The target is an MSP domain-containing protein from Thermoprotei.

Target sequence: MGVPEISIERTRSGIRITNRSRDRVRIISVSLSYRYTVASTSSRSDQPYASRIGSEKSSLMRDLDPGSSIDIDFDLPEMLVSAEVVVERGKERHVVSRSFV

Starting nanobody (VHH), numbered sequentially along the chain: EVQLVESGGGLVQPGGSLTLSCAASGFPFSRSFMAWYRQAPGKKRELVAYINSDGDTAYMDSVKGRFTISRDNAKNSVYLQMNSLRAEDTAVYYCAKVFLYVDGGGESAATYWGQGTLVTVSS

Co-folded model of the target and the binder:
Amino acid sequence: MGVPEISIERTRSGIRITNRSRDRVRIISVSLSYRYTVASTSSRSDQPYASRIGSEKSSLMRDLDPGSSIDIDFDLPEMLVSAEVVVERGKERHVVSRSFV
Amino acid sequence: EVQLVESGGGLVQPGGSLTLSCAASGFPFSRSFMAWYRQAPGKKRELVAYINSDGDTAYMDSVKGRFTISRDNAKNSVYLQMNSLRAEDTAVYYCAKVFLYVDGGGESAATYWGQGTLVTVSS
Repeated sequence: MGVPEISIERTRSGIRITNRSRDRVRIISVSLSYRYTVASTSSRSDQPYASRIGSEKSSLMRDLDPGSSIDIDFDLPEMLVSAEVVVERGKERHVVSRSFV
Repeated sequence: EVQLVESGGGLVQPGGSLTLSCAASGFPFSRSFMAWYRQAPGKKRELVAYINSDGDTAYMDSVKGRFTISRDNAKNSVYLQMNSLRAEDTAVYYCAKVFLYVDGGGESAATYWGQGTLVTVSS
């Protein structure tokens, strides 16, 4: 069995994970990576802000029937960089990733 | 400076009602996701109600039909109307700015928290 076909799409409020395979799967976890801005710790006045990469992982353990979706609201003013979904079908776990940059 | 200030807690009899308010400042409120959490003594903090920037809401099962979350973007405020209160609703209620919420669950993460307002339901 290959990797289950899972799509990860941007929505207005975050992302949507859709099971596009013919099998019921379990979404184990979702990891979101994002870029954010902080006040710079540099003494240089021309660089008042710095860019950082953050991440957030959420354990779902949620069954998802063929054709069904899960929405995840992700509210940061910063740029969403990527999403990584761990999915289980049968006894096998797979990682499905999407870059948004 | 982000600030979240809760008010409206107090002592109420079982079956009574309270409205909690949260005044927010220091961030773009109208596009933010907001929630109410609560924590009873000796228990973990739990999500009570959630509202996103589109006005979509979600509730923990034990409060569905009794509690209503709402927001007023013109006043930078979020509210929790609590009806048919029970002893088990006794807790400190916290307003929070949420950055991650997973549909249909208790999976959430908050960036900022208020100081909390105590609700006591007792006869």

All structures and binding effects described here come from computational prediction rather than from experiment.

## Step 1: Gly104Trp

The starting design serves as the first reference. Gly104Trp puts a bulky ring into its CDR3, where the glycine's contacts are unknown because the nanobody cannot be placed reliably on the target. The variant ranks worse and is dropped. Its placement is also uncertain, so contacts offer no explanation.

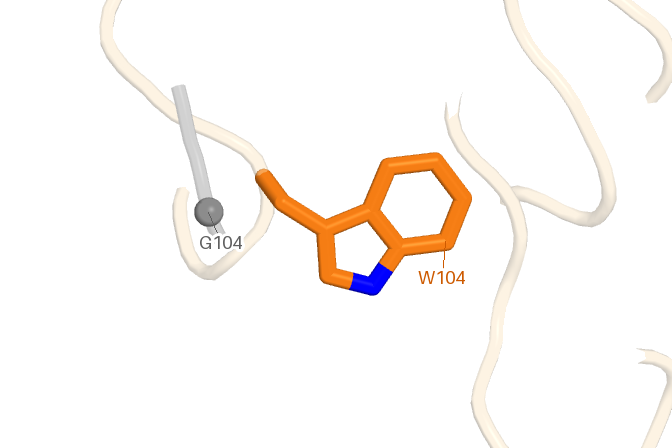
Gly104Trp, with the old binder laid onto the new pose, the old residue in gray and the new in orange; target residues, blue in close-ups, are too distant to be drawn here. The close-ups each come from a single predicted structure, whose polar contacts are dashed; a bond that most other predictions lack is treated as absent in the text.

## Step 2: Arg31Lys

Arg31Lys exchanges one positive side chain for another in CDR1, where the arginine has no dependable partner. The ranking hardly moves, and the reference keeps Arg31. Conserving the charge may make the swap neutral, but neither model is secure enough to show this.

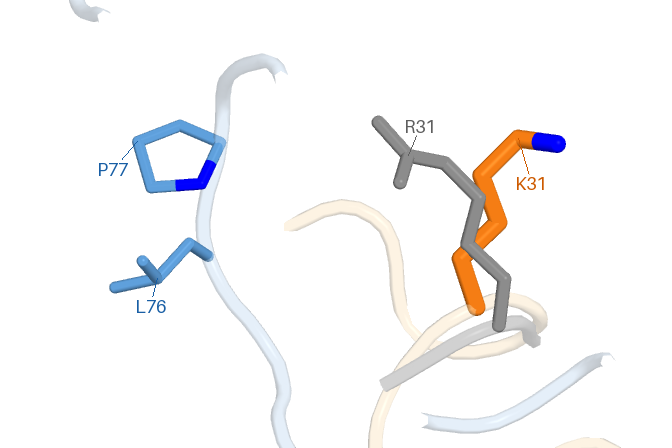
Arg31Lys, with target Leu76 and Pro77.

## Step 3: Asn52Ser

In CDR2, Asn52Ser replaces an amide, whose contacts are likewise unresolved, with a shorter hydroxyl side chain. The swap is predicted to diminish binding, so Asn52 stays. Serine has less reach for hydrogen bonding, although without a trustworthy pose this remains a conjecture about the cause.

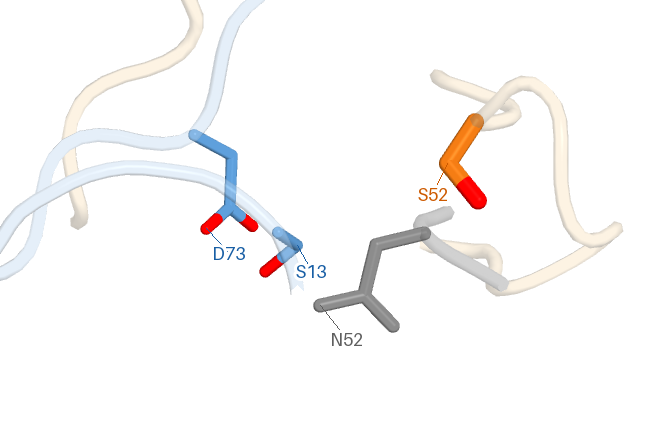
Asn52Ser, with target Ser13 and Asp73.

## Step 4: Arg31Ser/Asp54Glu

Arg31Ser/Asp54Glu removes a positive charge from CDR1 and lengthens an acidic side chain in CDR2. Neither original residue has contacts that can be assigned. Together the swaps are expected to hurt, and both are discarded. The binding mode is still undefined, and the loss cannot be attributed to either swap alone.

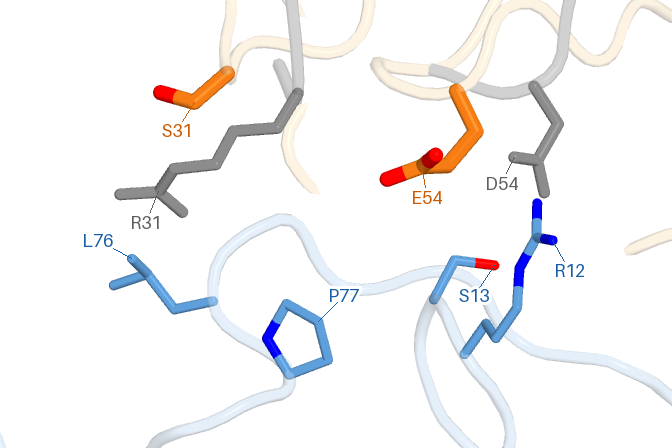
Arg31Ser/Asp54Glu, with target Arg12, Ser13, Leu76 and Pro77.

## Step 5: Asp103Trp

Asp103Trp turns a small acidic residue of CDR3, with no established contacts, into a large aromatic one. The modelled interface improves greatly, and this variant becomes the reference.

The nanobody now adopts a well-defined pose. Trp103 lies against target Asp71 and Asp73, hydrogen bonds to Asp73, and pairs its backbone with that of Asp71. It also makes a backbone hydrogen bond to target Arg62. An aspartate was probably repelled by this acidic strand, whereas tryptophan offers a broad, neutral surface and a hydrogen bond donor.

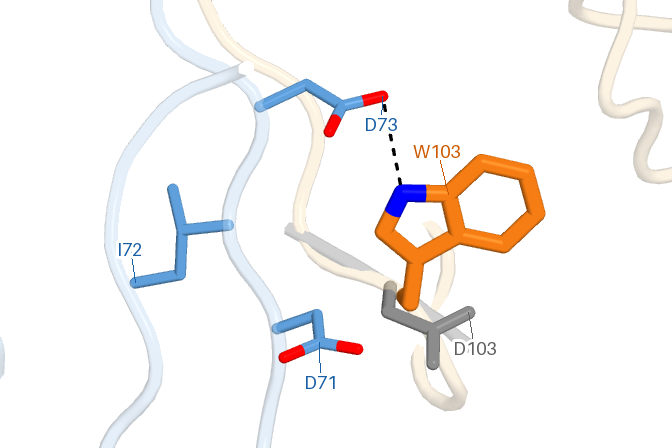
Asp103Trp, with target Asp71, Ile72 and Asp73.

## Step 6: Ala58Asp/Glu107Thr

Ala58Asp/Glu107Thr adds an acid to CDR2 and takes one from CDR3. Ala58 has no persistent contact with the target, while Glu107 rests against target Leu60. The double variant is predicted to bind better, and both swaps are carried forward.

Asp58 still has no regular partner, and Thr107 only grazes target Ser59, Leu60 and Arg62. Removing a charge from beside the hydrophobic leucine may help, but no substantial new contact accounts for the gain, and the two swaps are not tested separately.

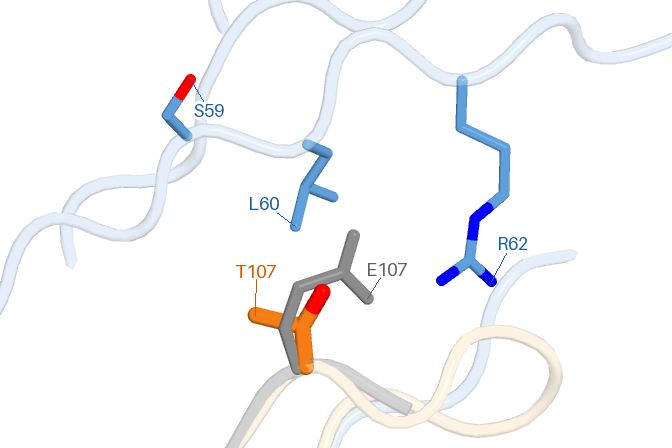
Glu107Thr, with target Ser59, Leu60 and Arg62.

## Step 7: Leu100Gly

Leu100Gly deletes a CDR3 side chain that sits against target Ile72. Predicted binding is sharply diminished, and the reference is unchanged. The variant no longer settles into a reliable position on the target. Leucine probably acts as a hydrophobic anchor, and glycine may also loosen the loop that presents the neighbouring residues.

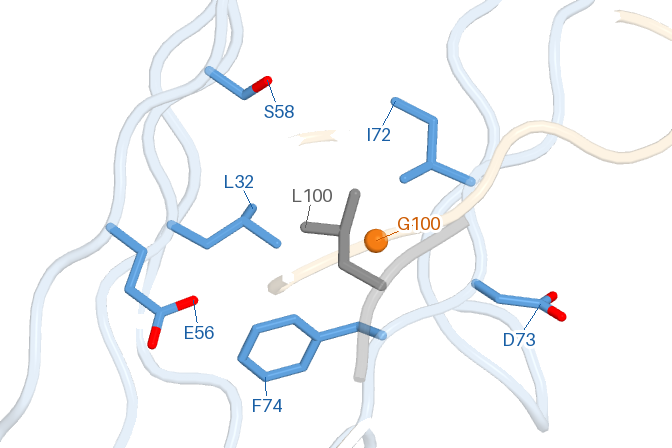
Leu100Gly, with target Leu32, Glu56, Ser58, Ile72, Asp73 and Phe74.

## Step 8: Gly104Gln

Gly104Gln adds a polar side chain to a CDR3 residue that, in the current reference, lightly brushes target Arg62. The design ranks worse and is set aside. Glutamine makes only the same marginal contact. Since tryptophan is also unfavourable here, the loop may need the backbone freedom of glycine.

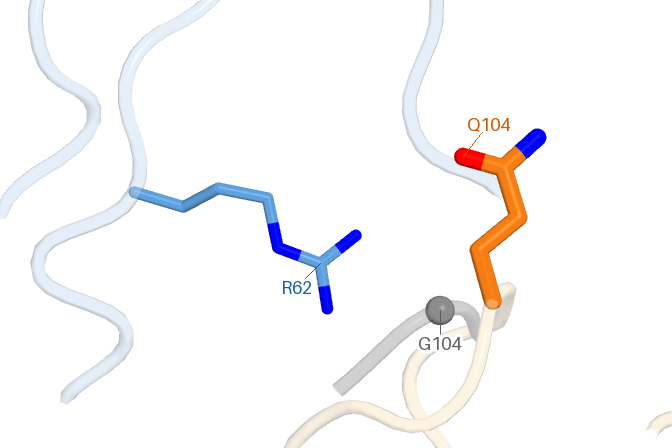
Gly104Gln, with target Arg62.

## Step 9: Gly105Glu

The next CDR3 glycine is also just within reach of target Arg62, and Gly105Glu gives it a charge opposite to the arginine's. The modelled interface deteriorates severely, so Gly105 is retained. Glutamate lies more fully against Arg62 but forms no salt bridge. The contacts do not explain the loss, which may reflect a constrained loop or an uncompensated charge.

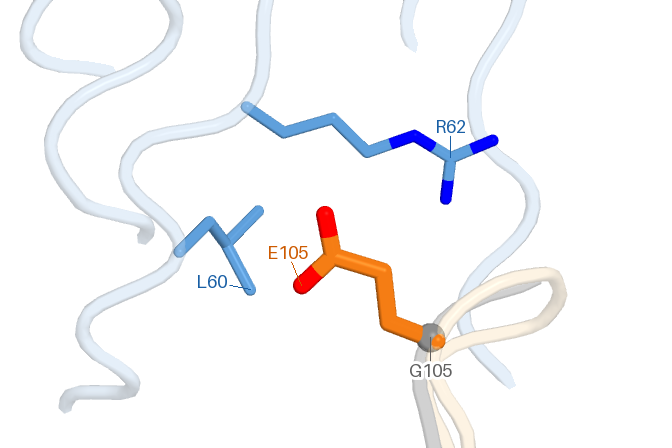
Gly105Glu, with target Leu60 and Arg62.

## Step 10: Thr107Ile

Thr107Ile introduces a hydrophobic side chain where the CDR3 threonine skims target Ser59, Leu60 and Arg62. Predicted binding is essentially unchanged, and the reference keeps threonine. Isoleucine settles against target Leu60, and elsewhere binder Phe33 gains contact with target Ser13. Closer packing at position 107 apparently counts for little.

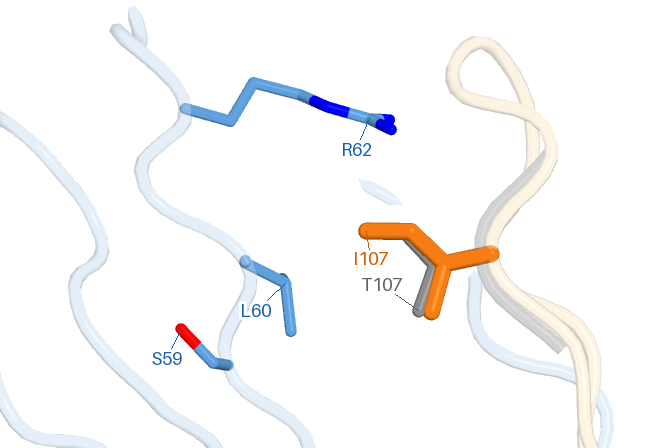
Thr107Ile, with target Ser59, Leu60 and Arg62.

## Step 11: Tyr50Phe

Tyr50Phe removes the hydroxyl from a CDR2 tyrosine that both leans on target Asp73 and hydrogen bonds to it. The variant is predicted to bind far worse and is rejected. Phenylalanine loses the bond and scarcely reaches Asp73, while a new contact between binder Leu100 and target Leu32 fails to compensate. Because only the hydroxyl differs, its hydrogen bond is likely a major support of the interface.

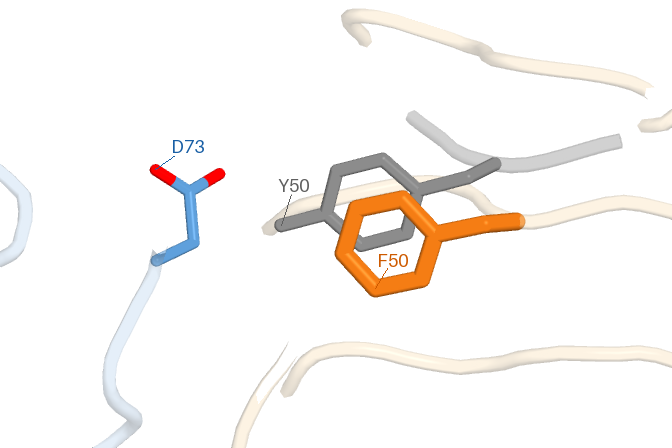
Tyr50Phe, with target Asp73.

## Step 12: Phe33Leu

In CDR1, Phe33Leu substitutes a smaller aliphatic side chain for a ring that covers target Asp73, Phe74 and Asp75. This swap is predicted to boost binding and enters the reference.

Leucine touches the same residues. In addition, binder Arg31 forms a salt bridge with target Glu78, and binder Leu100 reaches target Leu32. The smaller side chain may let the surrounding loops seat more closely while preserving nonpolar packing.

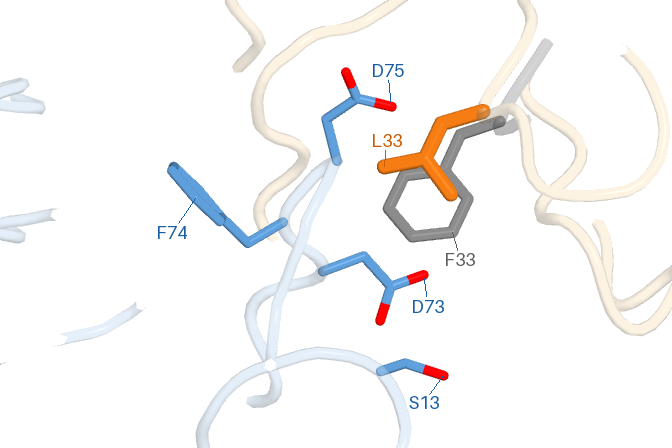
Phe33Leu, with target Ser13, Asp73, Phe74 and Asp75.

## Step 13: Leu33Asp

Leu33Asp places a carboxylate where the newly adopted leucine meets target Asp73, Phe74 and Asp75. The result ranks worse, and leucine remains. Asp33 gives up that packing and brings its negative charge close to target Asp73, so repulsion and lost nonpolar surface probably both contribute.

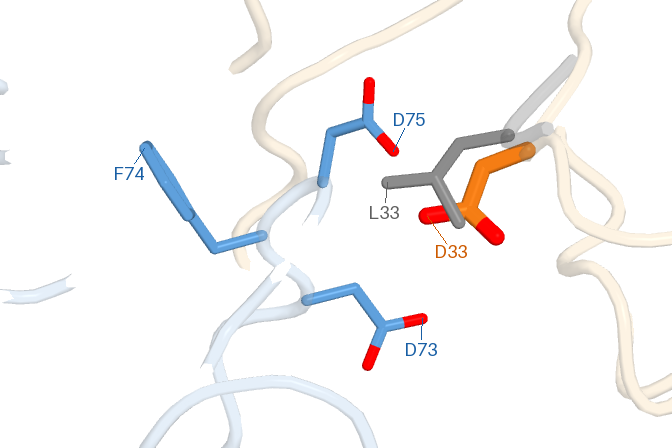
Leu33Asp, with target Asp73, Phe74 and Asp75.

## Step 14: Asn52His

Asn52His replaces the CDR2 amide, now hydrogen bonded to target Asp73, with an imidazole ring. The swap is expected neither to help nor to hurt, and it is not adopted.

Histidine hydrogen bonds to target Ser13 instead and lies against both Ser13 and Asp73, while the salt bridge from binder Arg31 to target Glu78 disappears. Gains and losses seem to cancel. Taken with the earlier serine, this suggests that the position needs a polar side chain of sufficient reach.

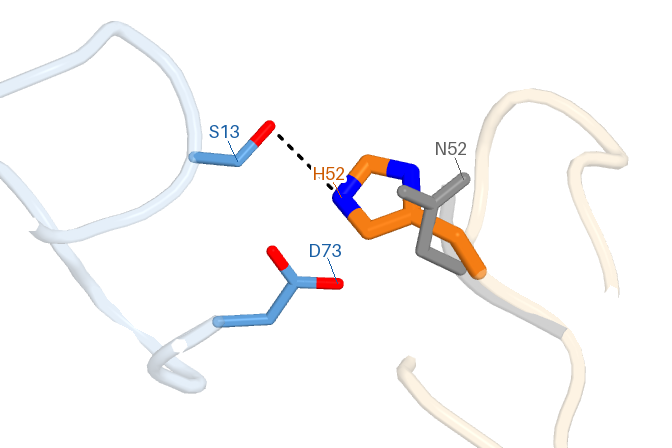
Asn52His, with target Ser13 and Asp73.

## Step 15: Leu33Asn/Val102Glu

Leu33Asn/Val102Glu makes two hydrophobic positions polar. Leu33 in CDR1 contacts target Asp73, Phe74 and Asp75, and Val102 in CDR3 nestles against target Leu60 and Ile72. The modelled interface deteriorates markedly, and neither swap is kept.

Asn33 trades its packing for a backbone hydrogen bond to target Asp75. Glu102 forms a salt bridge with target Arg62 but lies among Leu60, Ile70 and Ile72, and binder Leu100 shifts from target Phe74 to Ser58. The new polar bonds probably cannot repay the lost packing and the cost of a charge on a hydrophobic patch, though each swap's share is unknown.

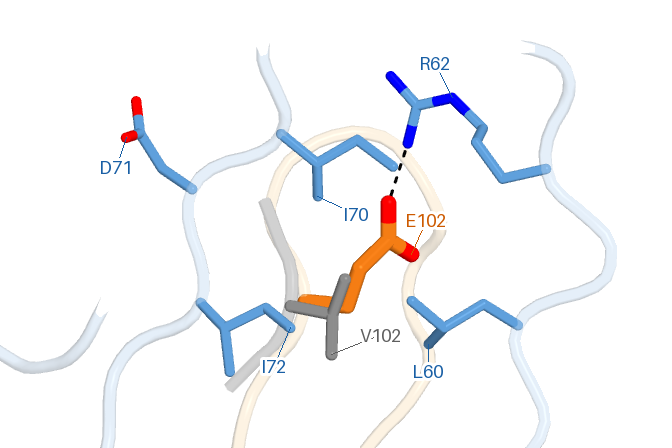
Val102Glu, with target Leu60, Arg62, Ile70, Asp71 and Ile72.

## Step 16: Ala109Ser

Ala109Ser adds a hydroxyl to a CDR3 residue in glancing contact with target Glu56. The variant ranks level with the reference, which retains alanine. Serine does hydrogen bond to Glu56, but such a bond may gain little over those that both groups would otherwise make with water.

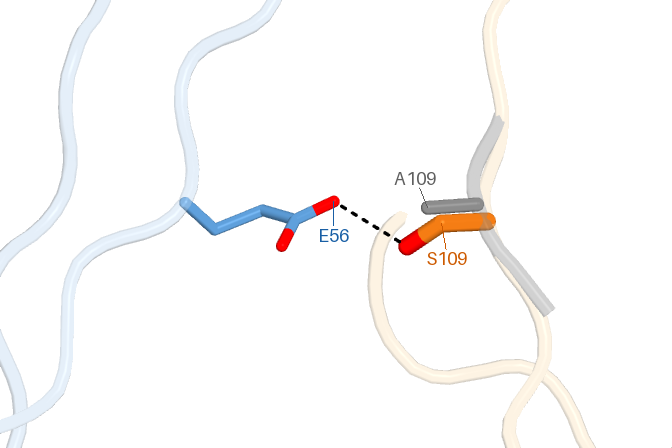
Ala109Ser, with target Glu56.

## Step 17: Phe99Ile

Phe99Ile alters a CDR3 residue that fits against target Tyr34, Glu56, Phe74 and Asp75 and pairs its backbone with that of Asp75. Binding is predicted to be about the same, so Phe99 stays.

Isoleucine preserves all of these contacts. Nearby, binder Leu100 exchanges target Phe74 for Ser58, and binder Ala109 closes on target Glu56. An aromatic ring therefore seems dispensable if a suitably sized hydrophobic group fills the site.

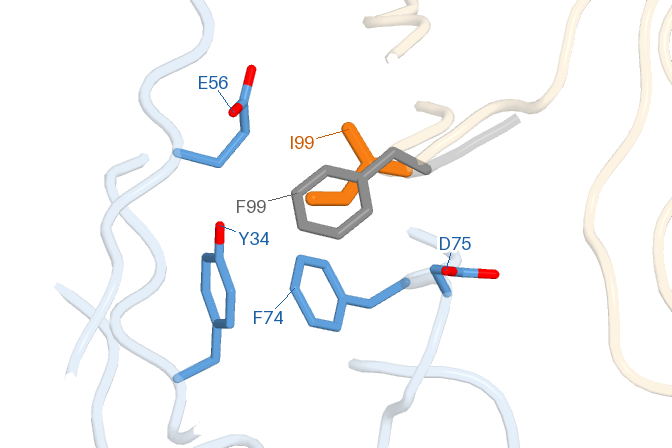
Phe99Ile, with target Tyr34, Glu56, Phe74 and Asp75.

## Step 18: Phe99Trp

Phe99Trp enlarges the same ring where it meets target Tyr34, Glu56, Phe74 and Asp75. The swap is expected to hurt and is left out. Tryptophan keeps those partners and the backbone bond, but binder Leu100 loses target Phe74, this time without the replacement contacts seen with isoleucine. The larger ring may crowd its neighbour.

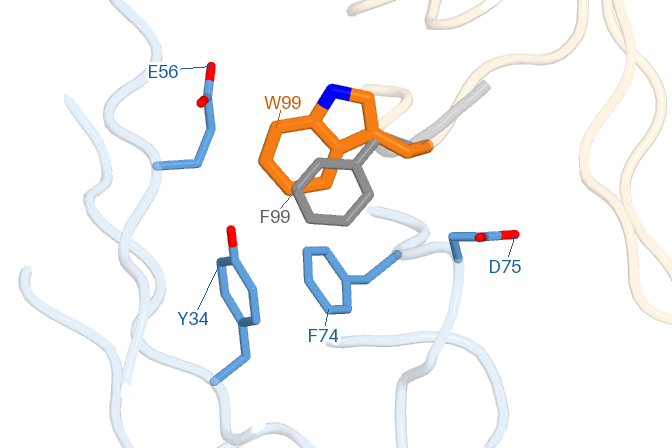
Phe99Trp, with target Tyr34, Glu56, Phe74 and Asp75.

## The resulting design and the target's preferences

The best design overall is the reference established in step 12, Phe33Leu/Ala58Asp/Asp103Trp/Glu107Thr. It ranks far better than the start, and its interface is modelled with confidence.

Final sequence: EVQLVESGGGLVQPGGSLTLSCAASGFPFSRSLMAWYRQAPGKKRELVAYINSDGDTDYMDSVKGRFTISRDNAKNSVYLQMNSLRAEDTAVYYCAKVFLYVWGGGTSAATYWGQGTLVTVSS

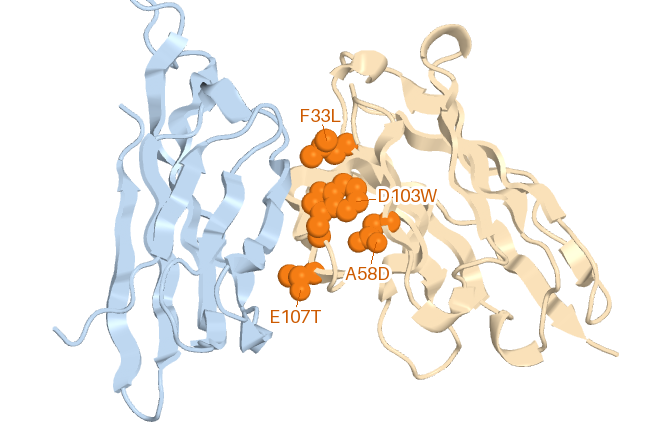
The whole final complex, with the target in pale blue, the binder in pale orange and the side chains that differ from the start as orange spheres.

The predictions favour a binder whose CDR3 runs along the target from Asp71 to Asp75, with the backbones of binder Phe99, Tyr101 and Trp103 bonded to those of target Asp75, Asp73 and Asp71, respectively. This target segment alternates acidic and hydrophobic residues, and the preferred side chains answer both. Phenylalanine or isoleucine at binder position 99, leucine at 100 and valine at 102 cover the nonpolar surface around target Leu60, Ile72 and Phe74, while tryptophan at 103 lies over the aspartates.

Around target Asp73, the models favour hydrogen bond donors, notably binder Tyr50 and Trp103, supported by asparagine or histidine at 52 and a compact hydrophobic leucine at 33. Binder Lys97 and Arg31 add salt bridges to target Asp75 and Glu78, respectively. Binder positions 104 and 105 fare best as glycine, whereas 107 and 109 tolerate modest changes.

The predictions argue against acids at binder positions 33 and 103, removal of the Tyr50 hydroxyl or the Leu100 side chain, and extra bulk at 99. They also disfavour making 33 and 102 polar together, even when doing so creates a salt bridge.